The target is acyl carrier protein, with the sequence: MSETDVVVSPAEIPDLVCTLVRLVAPQKVDKVTPDLRLIGDLGFHSLALAELGFTIEDLFKLEAMTPEVAMSLERVEDIVRLIGGHVEDGSISLPDTFEVNSICARYGASWPAQG

The starting nanobody, numbered sequentially along its chain, is: QVQLQESGGGLVQPGGSLRLSCAASGSVSSILSMGWYRQAPGKQREQVATIFRRGRTDYADSVKGRFTISRDNAKNTVYLQMNSLKPEDTAVYYCNAKARAGGDEPLRSWGQGTQVTVSS

The two are predicted to dock like this:
Amino acid sequence: MSETDVVVSPAEIPDLVCTLVRLVAPQKVDKVTPDLRLIGDLGFHSLALAELGFTIEDLFKLEAMTPEVAMSLERVEDIVRLIGGHVEDGSISLPDTFEVNSICARYGASWPAQG
Amino acid sequence: QVQLQESGGGLVQPGGSLRLSCAASGSVSSILSMGWYRQAPGKQREQVATIFRRGRTDYADSVKGRFTISRDNAKNTVYLQMNSLKPEDTAVYYCNAKARAGGDEPLRSWGQGTQVTVSS
């Protein structure tokens, strides 16, 4: 057993989601916080929203979101709540750090961020 | 913490079928999900199928309709039924489980892998 096999904890979901949003966002900001709006604050357009949706669905193994669900996700925190709900009801399990970093590597990044 | 024992791999012709099994032992009451990943030479390890605690399943697009994951809770065993096998399914298949390891933080365990080769 190694440190790279550690599974993301529920308390880490907000930081992980903020990191993924920062990596995909058209508007590059120093810090993404859960209260930021995807379109109004981070500049997400249709193509970037699709990329974010695919990334979230792929990493968390979610069923494909309907357009209606996807459009209801106004702020970063809405994504956090969606994921937390699926974890709580047992329909998904959280990724491990290997899975997270396979995704982050597409953007030249890692998680947790090196501090 | 959770030990995984895989079986069922082998050599099969295109169009054939195989059934993989993976039995879990150890701290099995804390399993959150089980599943299968595969790795072909020169490629990254990829998810094939996962079954979650409440029974929902998730599959890679490339195997949907051909592979089926199922679980026998009494035996703590998952199965991967692989039908209509293609040469591109050739890979080492790894069973994995995510389980709590005595603390609150879950850990992922891997099996040793079993070779599946689809060739004439």

All structures and binding changes here are a computational model's predictions, not observations.

What happens when the binder's Thr50 changes to Leu in CDR2 and Leu107 to Ser in CDR3? The design is predicted to bind worse than its parent, the starting nanobody. Neither can be placed reliably on the target, so contacts cannot explain the difference. The parent stays.

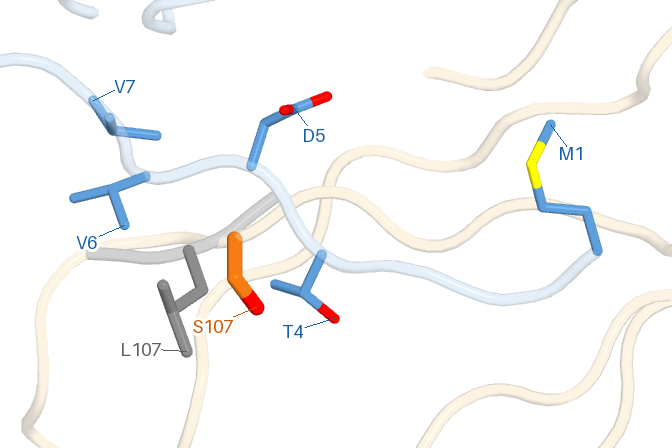
Leu107 to Ser near target Met1 and Thr4 to Val7, with the old side chain gray, the new one orange and target residues blue. Throughout, dashed lines are the polar contacts of just the one model drawn; the discussion ignores those that don't recur across predictions.

How does the binder fare with Arg54 to Lys in CDR2 and Lys98 to Tyr in CDR3? This pair is expected to reduce affinity. One change keeps a positive charge and the other trades one for an aromatic ring, but the binding position remains uncertain and offers no explanation. Both are dropped.

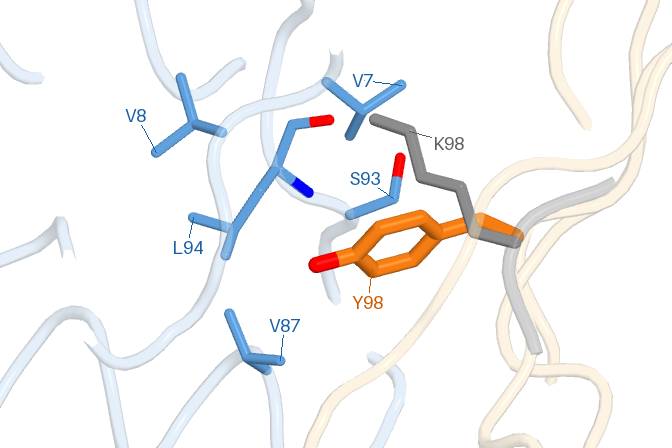
Lys98 to Tyr near target Val7, Val8, Val87, Ser93 and Leu94, with the old binder laid onto the new pose.

What does Arg54 to Lys do alone? It is predicted to bind far better, and this design becomes the parent. A well-defined complex now appears. The binder's Lys54 lies against target Asp89, Gly90 and Ser91, where a helix gives way to a loop, forming a salt bridge with Asp89 and a backbone-to-backbone hydrogen bond with Gly90. Lysine's compact charged tip may fit here more easily than arginine's broad one. The result also points to Tyr98 as the liability in the previous design.

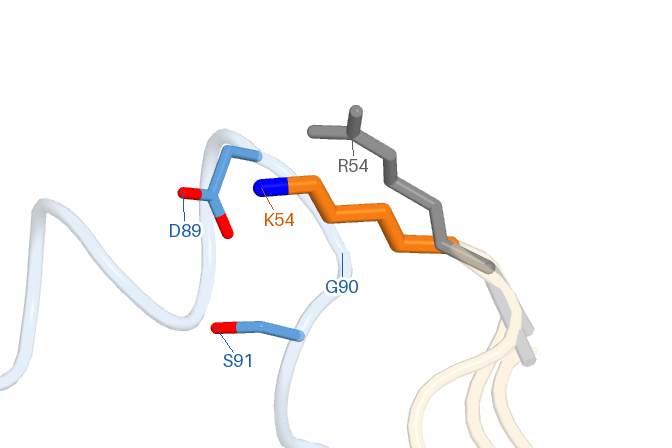
Arg54 to Lys beside target Asp89, Gly90 and Ser91.

What follows from Leu107 to Trp in CDR3? Affinity is expected to fall sharply, so the parent stays. The binder's Leu107 rests on Val6, in a strand near the target's N-terminus, making a simple hydrophobic contact. With tryptophan, the complex is no longer well defined. Its large, rigid ring may be hard to accommodate beside the strand.

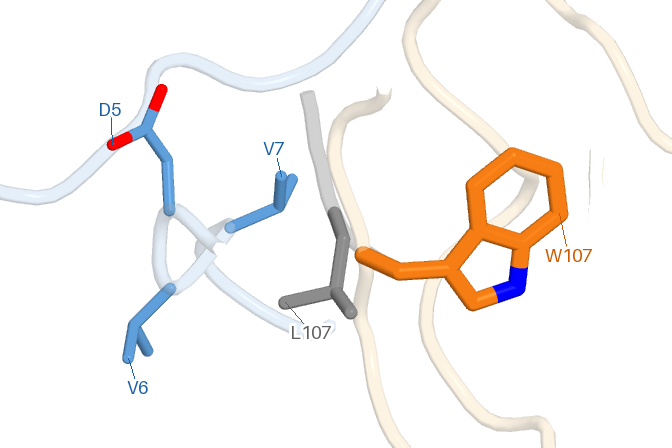
Leu107 to Trp beside target Asp5, Val6 and Val7.

And Leu107 to Arg? This design is predicted to bind much worse and is set aside. It has no dependable placement on the target. Arginine's charged end is a poor partner for the target's Val6, so this result and the last suggest that the position prefers a nonpolar side chain of moderate size.

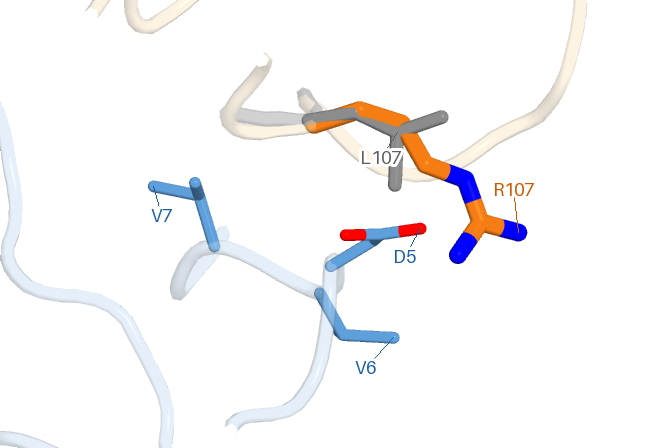
Leu107 to Arg beside target Asp5, Val6 and Val7.

What is the effect of Asp58 to Ser in CDR2 with Glu105 to Leu in CDR3? Together they are expected to reduce affinity, and neither is kept. The binder's Asp58 sits against target Lys61, whereas the shorter, neutral serine only grazes it. Position 105 touches target Val6 as either glutamate or leucine. Losing a negative charge beside a lysine is a plausible cost, though the two changes cannot be separated.

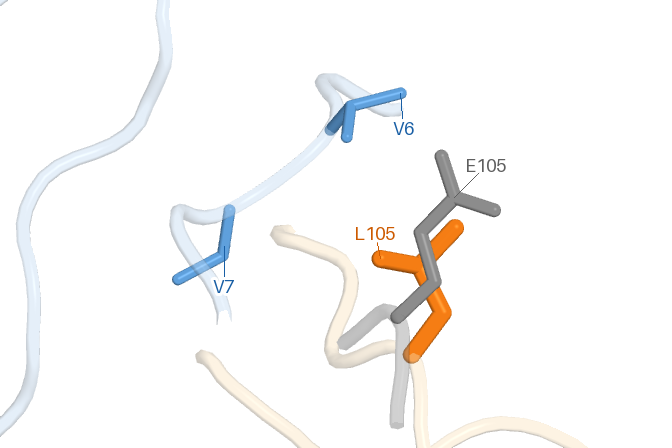
Glu105 to Leu beside target Val6 and Val7.

How about Glu105 to Leu with Leu107 to Ile, both in CDR3? The prediction is that this design binds worse, leaving the parent in place. Both original residues lean on target Val6. Now Leu105 makes no consistent contact, and Ile107 only brushes target Thr4, Asp5 and Val7. The loop seems to lose some of its hold on the strand, despite becoming more hydrophobic.

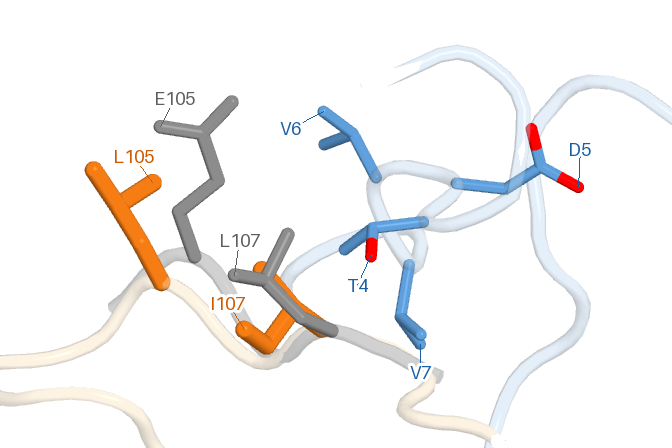
Leu107 to Ile and Glu105 to Leu along target Thr4, Asp5, Val6 and Val7.

What if CDR2 takes Phe52 to Tyr and Lys54 to Arg? A large drop in affinity is expected, and the pair is discarded. In the parent, the binder's Phe52 nestles among target Lys61, Ser91, Ile92 and Ser93, while Lys54 pairs with Asp89. The new design has no clear binding position. Restoring arginine undoes the earlier gain and could be enough to account for this, so little can be concluded about the tyrosine.

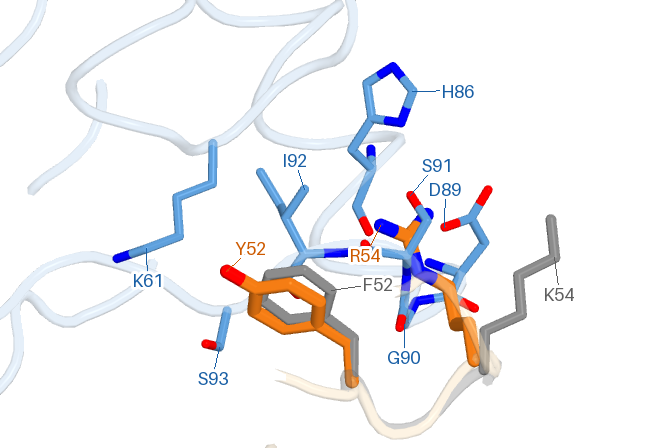
Lys54 to Arg and Phe52 to Tyr, laid onto the parent's pose near target Lys61, His86 and Asp89 to Ser93.

What comes of Leu32 to Arg in CDR1 with Phe52 to Tyr in CDR2? This design is predicted to bind far worse and is not kept. The binder's Leu32 has only a glancing contact with target Ser93, while Phe52 touches several residues. After the changes, no reliable complex emerges. Tyrosine's hydroxyl may crowd the ring's site, or the new charge may disturb CDR1.

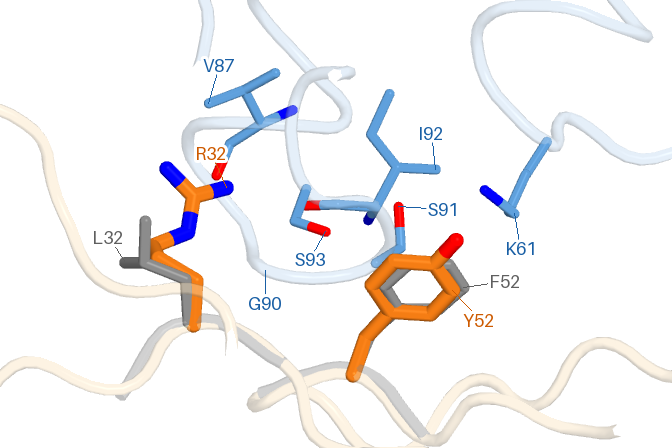
Phe52 to Tyr and Leu32 to Arg, laid onto the parent's pose near target Lys61, Val87 and Gly90 to Ser93.

How does CDR3 respond to Lys98 to Arg with Leu107 to Met? They are expected to reduce affinity greatly, so the parent stands. The binder's Lys98 lies against target Val7, hydrogen-bonds to the backbone of Leu94 and forms a salt bridge with Glu99, while Leu107 covers Val6. The replacements preserve charge and hydrophobicity, yet the placement becomes uncertain. Shape probably matters at one or both positions.

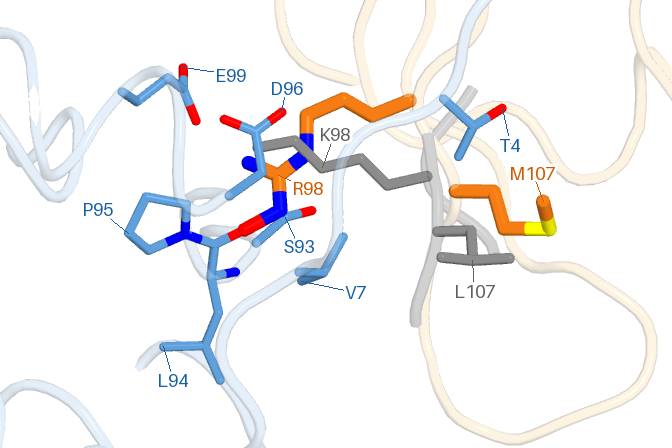
Lys98 to Arg and Leu107 to Met near target Thr4, Val7, Ser93 to Asp96 and Glu99.

What about Phe52 to Trp in CDR2 with Asp104 to Tyr in CDR3? The model predicts that this binds much worse, and both changes are dropped. The design has no convincing position on the target. Since the binder's Asp104 makes no lasting target contact, suspicion falls on the larger ring between target Lys61 and Ser91 to Ser93. An effect of Tyr104 on the loop's shape remains possible.

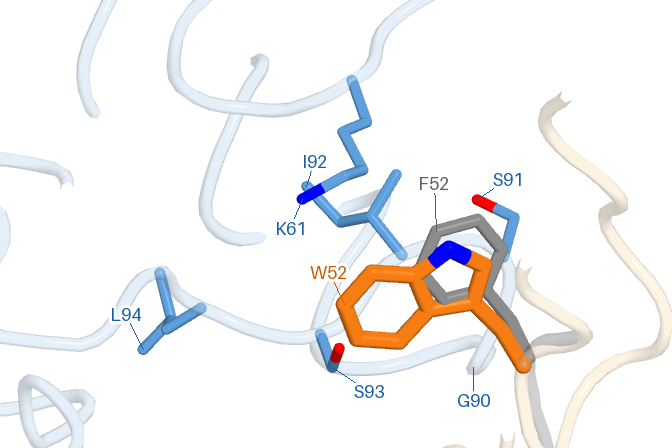
Phe52 to Trp, laid onto the parent's pose near target Lys61 and Gly90 to Leu94.

What does Lys98 to Leu do by itself? It is expected to reduce affinity steeply, so lysine stays. Leucine could in principle pack against target Val7, but it can neither hydrogen-bond to the Leu94 backbone nor pair with Glu99. The complex loses definition, suggesting that lysine's amino group is important here.

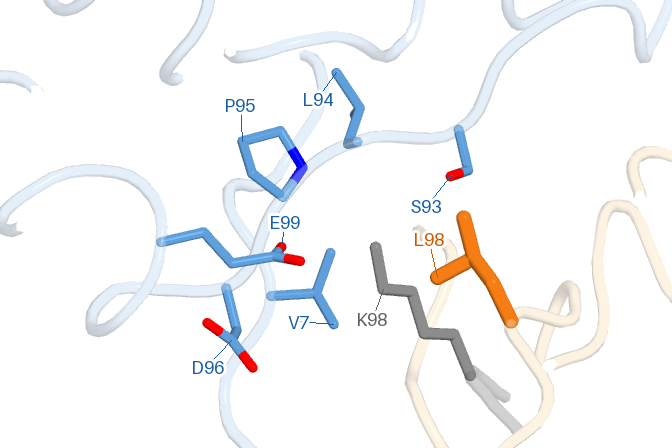
Lys98 to Leu near target Val7, Ser93 to Asp96 and Glu99.

How do Lys98 to Asn and Glu105 to Val fare in CDR3? The design is predicted to bind far worse and is passed over. The parent's contacts with target Val6, Val7, Leu94 and Glu99 give way to an uncertain placement. Asparagine can donate hydrogen bonds, but it is short and neutral and probably cannot stand in for lysine. Val105 may also contribute.

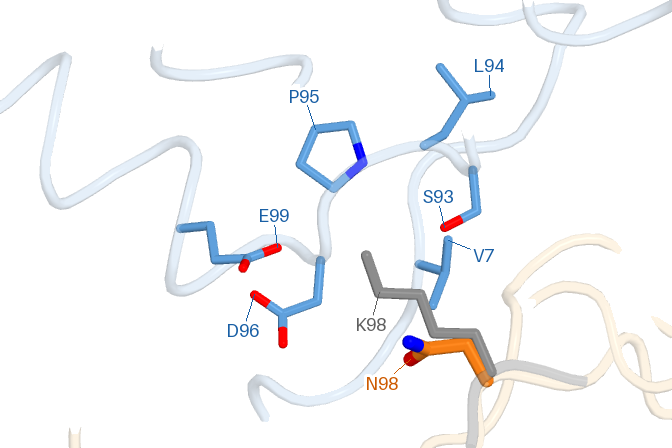
Lys98 to Asn, laid onto the parent's pose near target Val7, Ser93 to Asp96 and Glu99.

What happens with Arg108 to Lys in CDR3? Affinity is expected to drop substantially, and the parent is retained. The binder's Arg108 makes a backbone-to-backbone hydrogen bond with target Asp5 and salt bridges with both Asp96 and Glu99, despite the like charge of target Lys61 nearby. The lysine design cannot be positioned reliably. Arginine's broad guanidinium group probably spans the two acids in a way that one amino group cannot.

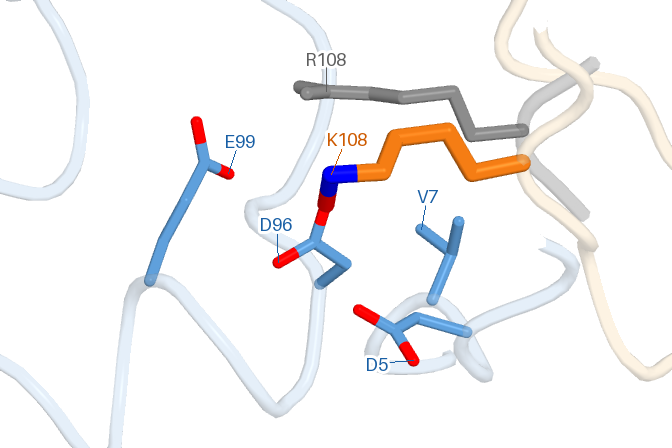
Arg108 to Lys near target Asp5, Val7, Asp96 and Glu99.

What results from Pro106 to Ile with Leu107 to Ile in CDR3? This design is predicted to bind far better and becomes the parent. The binder's Ile106 keeps proline's packing and backbone hydrogen bond with target Val7, while position 107 shifts from target Val6 to Thr4. Elsewhere, the binder's Lys54 loses its salt bridge with Asp89 and its contact with Ser91, and Lys98 loses its salt bridge with Glu99.

The contacts alone do not explain the gain. Isoleucine favors an extended backbone, so the pair may help CDR3 lie along the target's strand. Ile107 also appeared in a less favorable design alongside Leu105, and neither isoleucine can be credited alone.

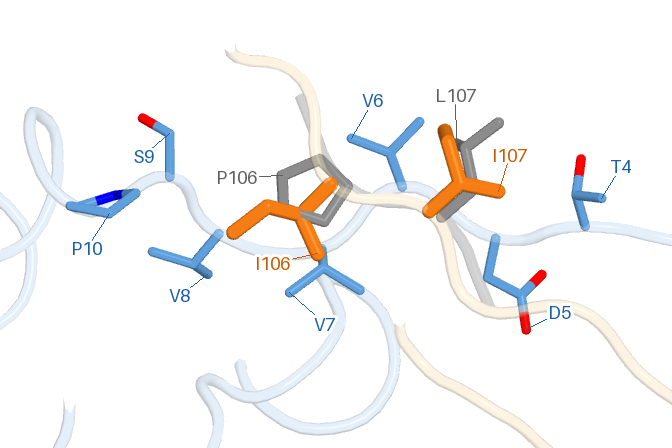
Pro106 to Ile and Leu107 to Ile along target Thr4 to Pro10.

What if CDR2 receives Phe52 to Tyr and Arg56 to Lys? They are expected to reduce affinity markedly, and neither is carried forward. The binder's Arg56 hydrogen-bonds to the backbones of target Lys61 and Ser91 and forms a salt bridge with Glu63, tying together two loops that Phe52 also touches. The new design has no well-defined complex. Lysine may be unable to reach all three partners, although Tyr52, present only in designs predicted to bind much worse, could share the blame.

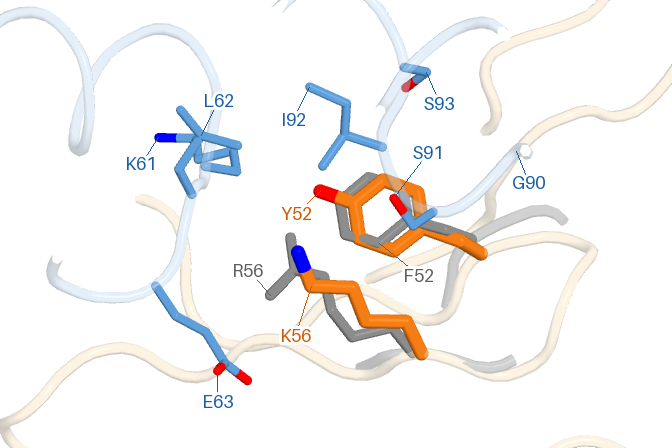
Phe52 to Tyr and Arg56 to Lys near target Lys61 to Glu63 and Gly90 to Ser93.

The best design overall carries Arg54 to Lys, Pro106 to Ile and Leu107 to Ile. It is predicted to bind far better than the starting nanobody, with moderate confidence in the modelled interface. Its sequence is: QVQLQESGGGLVQPGGSLRLSCAASGSVSSILSMGWYRQAPGKQREQVATIFRKGRTDYADSVKGRFTISRDNAKNTVYLQMNSLKPEDTAVYYCNAKARAGGDEIIRSWGQGTQVTVSS

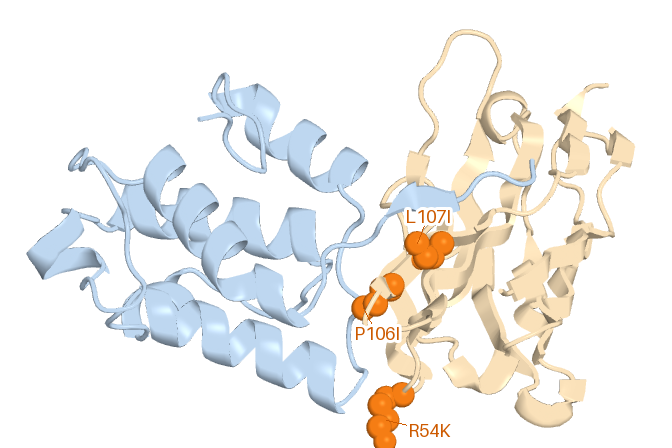
The whole final complex, with the target pale blue, the binder pale orange and side chains that differ from the start as orange spheres.

For this target, the predictions favor a binder that follows the N-terminal stretch, with backbone hydrogen bonds from Ile106 to target Val7, Arg108 to Asp5 and framework Trp110 to Glu3. They favor the isoleucine pair at 106 and 107, and disfavor tryptophan or arginine at 107. Against the target's loops they favor Phe52 and, more tentatively, Asp58 beside target Lys61. Larger rings at 52 and hydrophobic replacements at 105 look best avoided, though these were only tried with other changes.

The favored positive residues are specific: lysine at 54 by target Gly90, lysine at 98 by Val7 and Leu94, arginine at 108 for Asp96 and Glu99, and probably arginine at 56 for Glu63. Neutral replacements at 98 are disfavored, and lysine and arginine should not be treated as interchangeable, because reach and shape appear to matter as much as charge.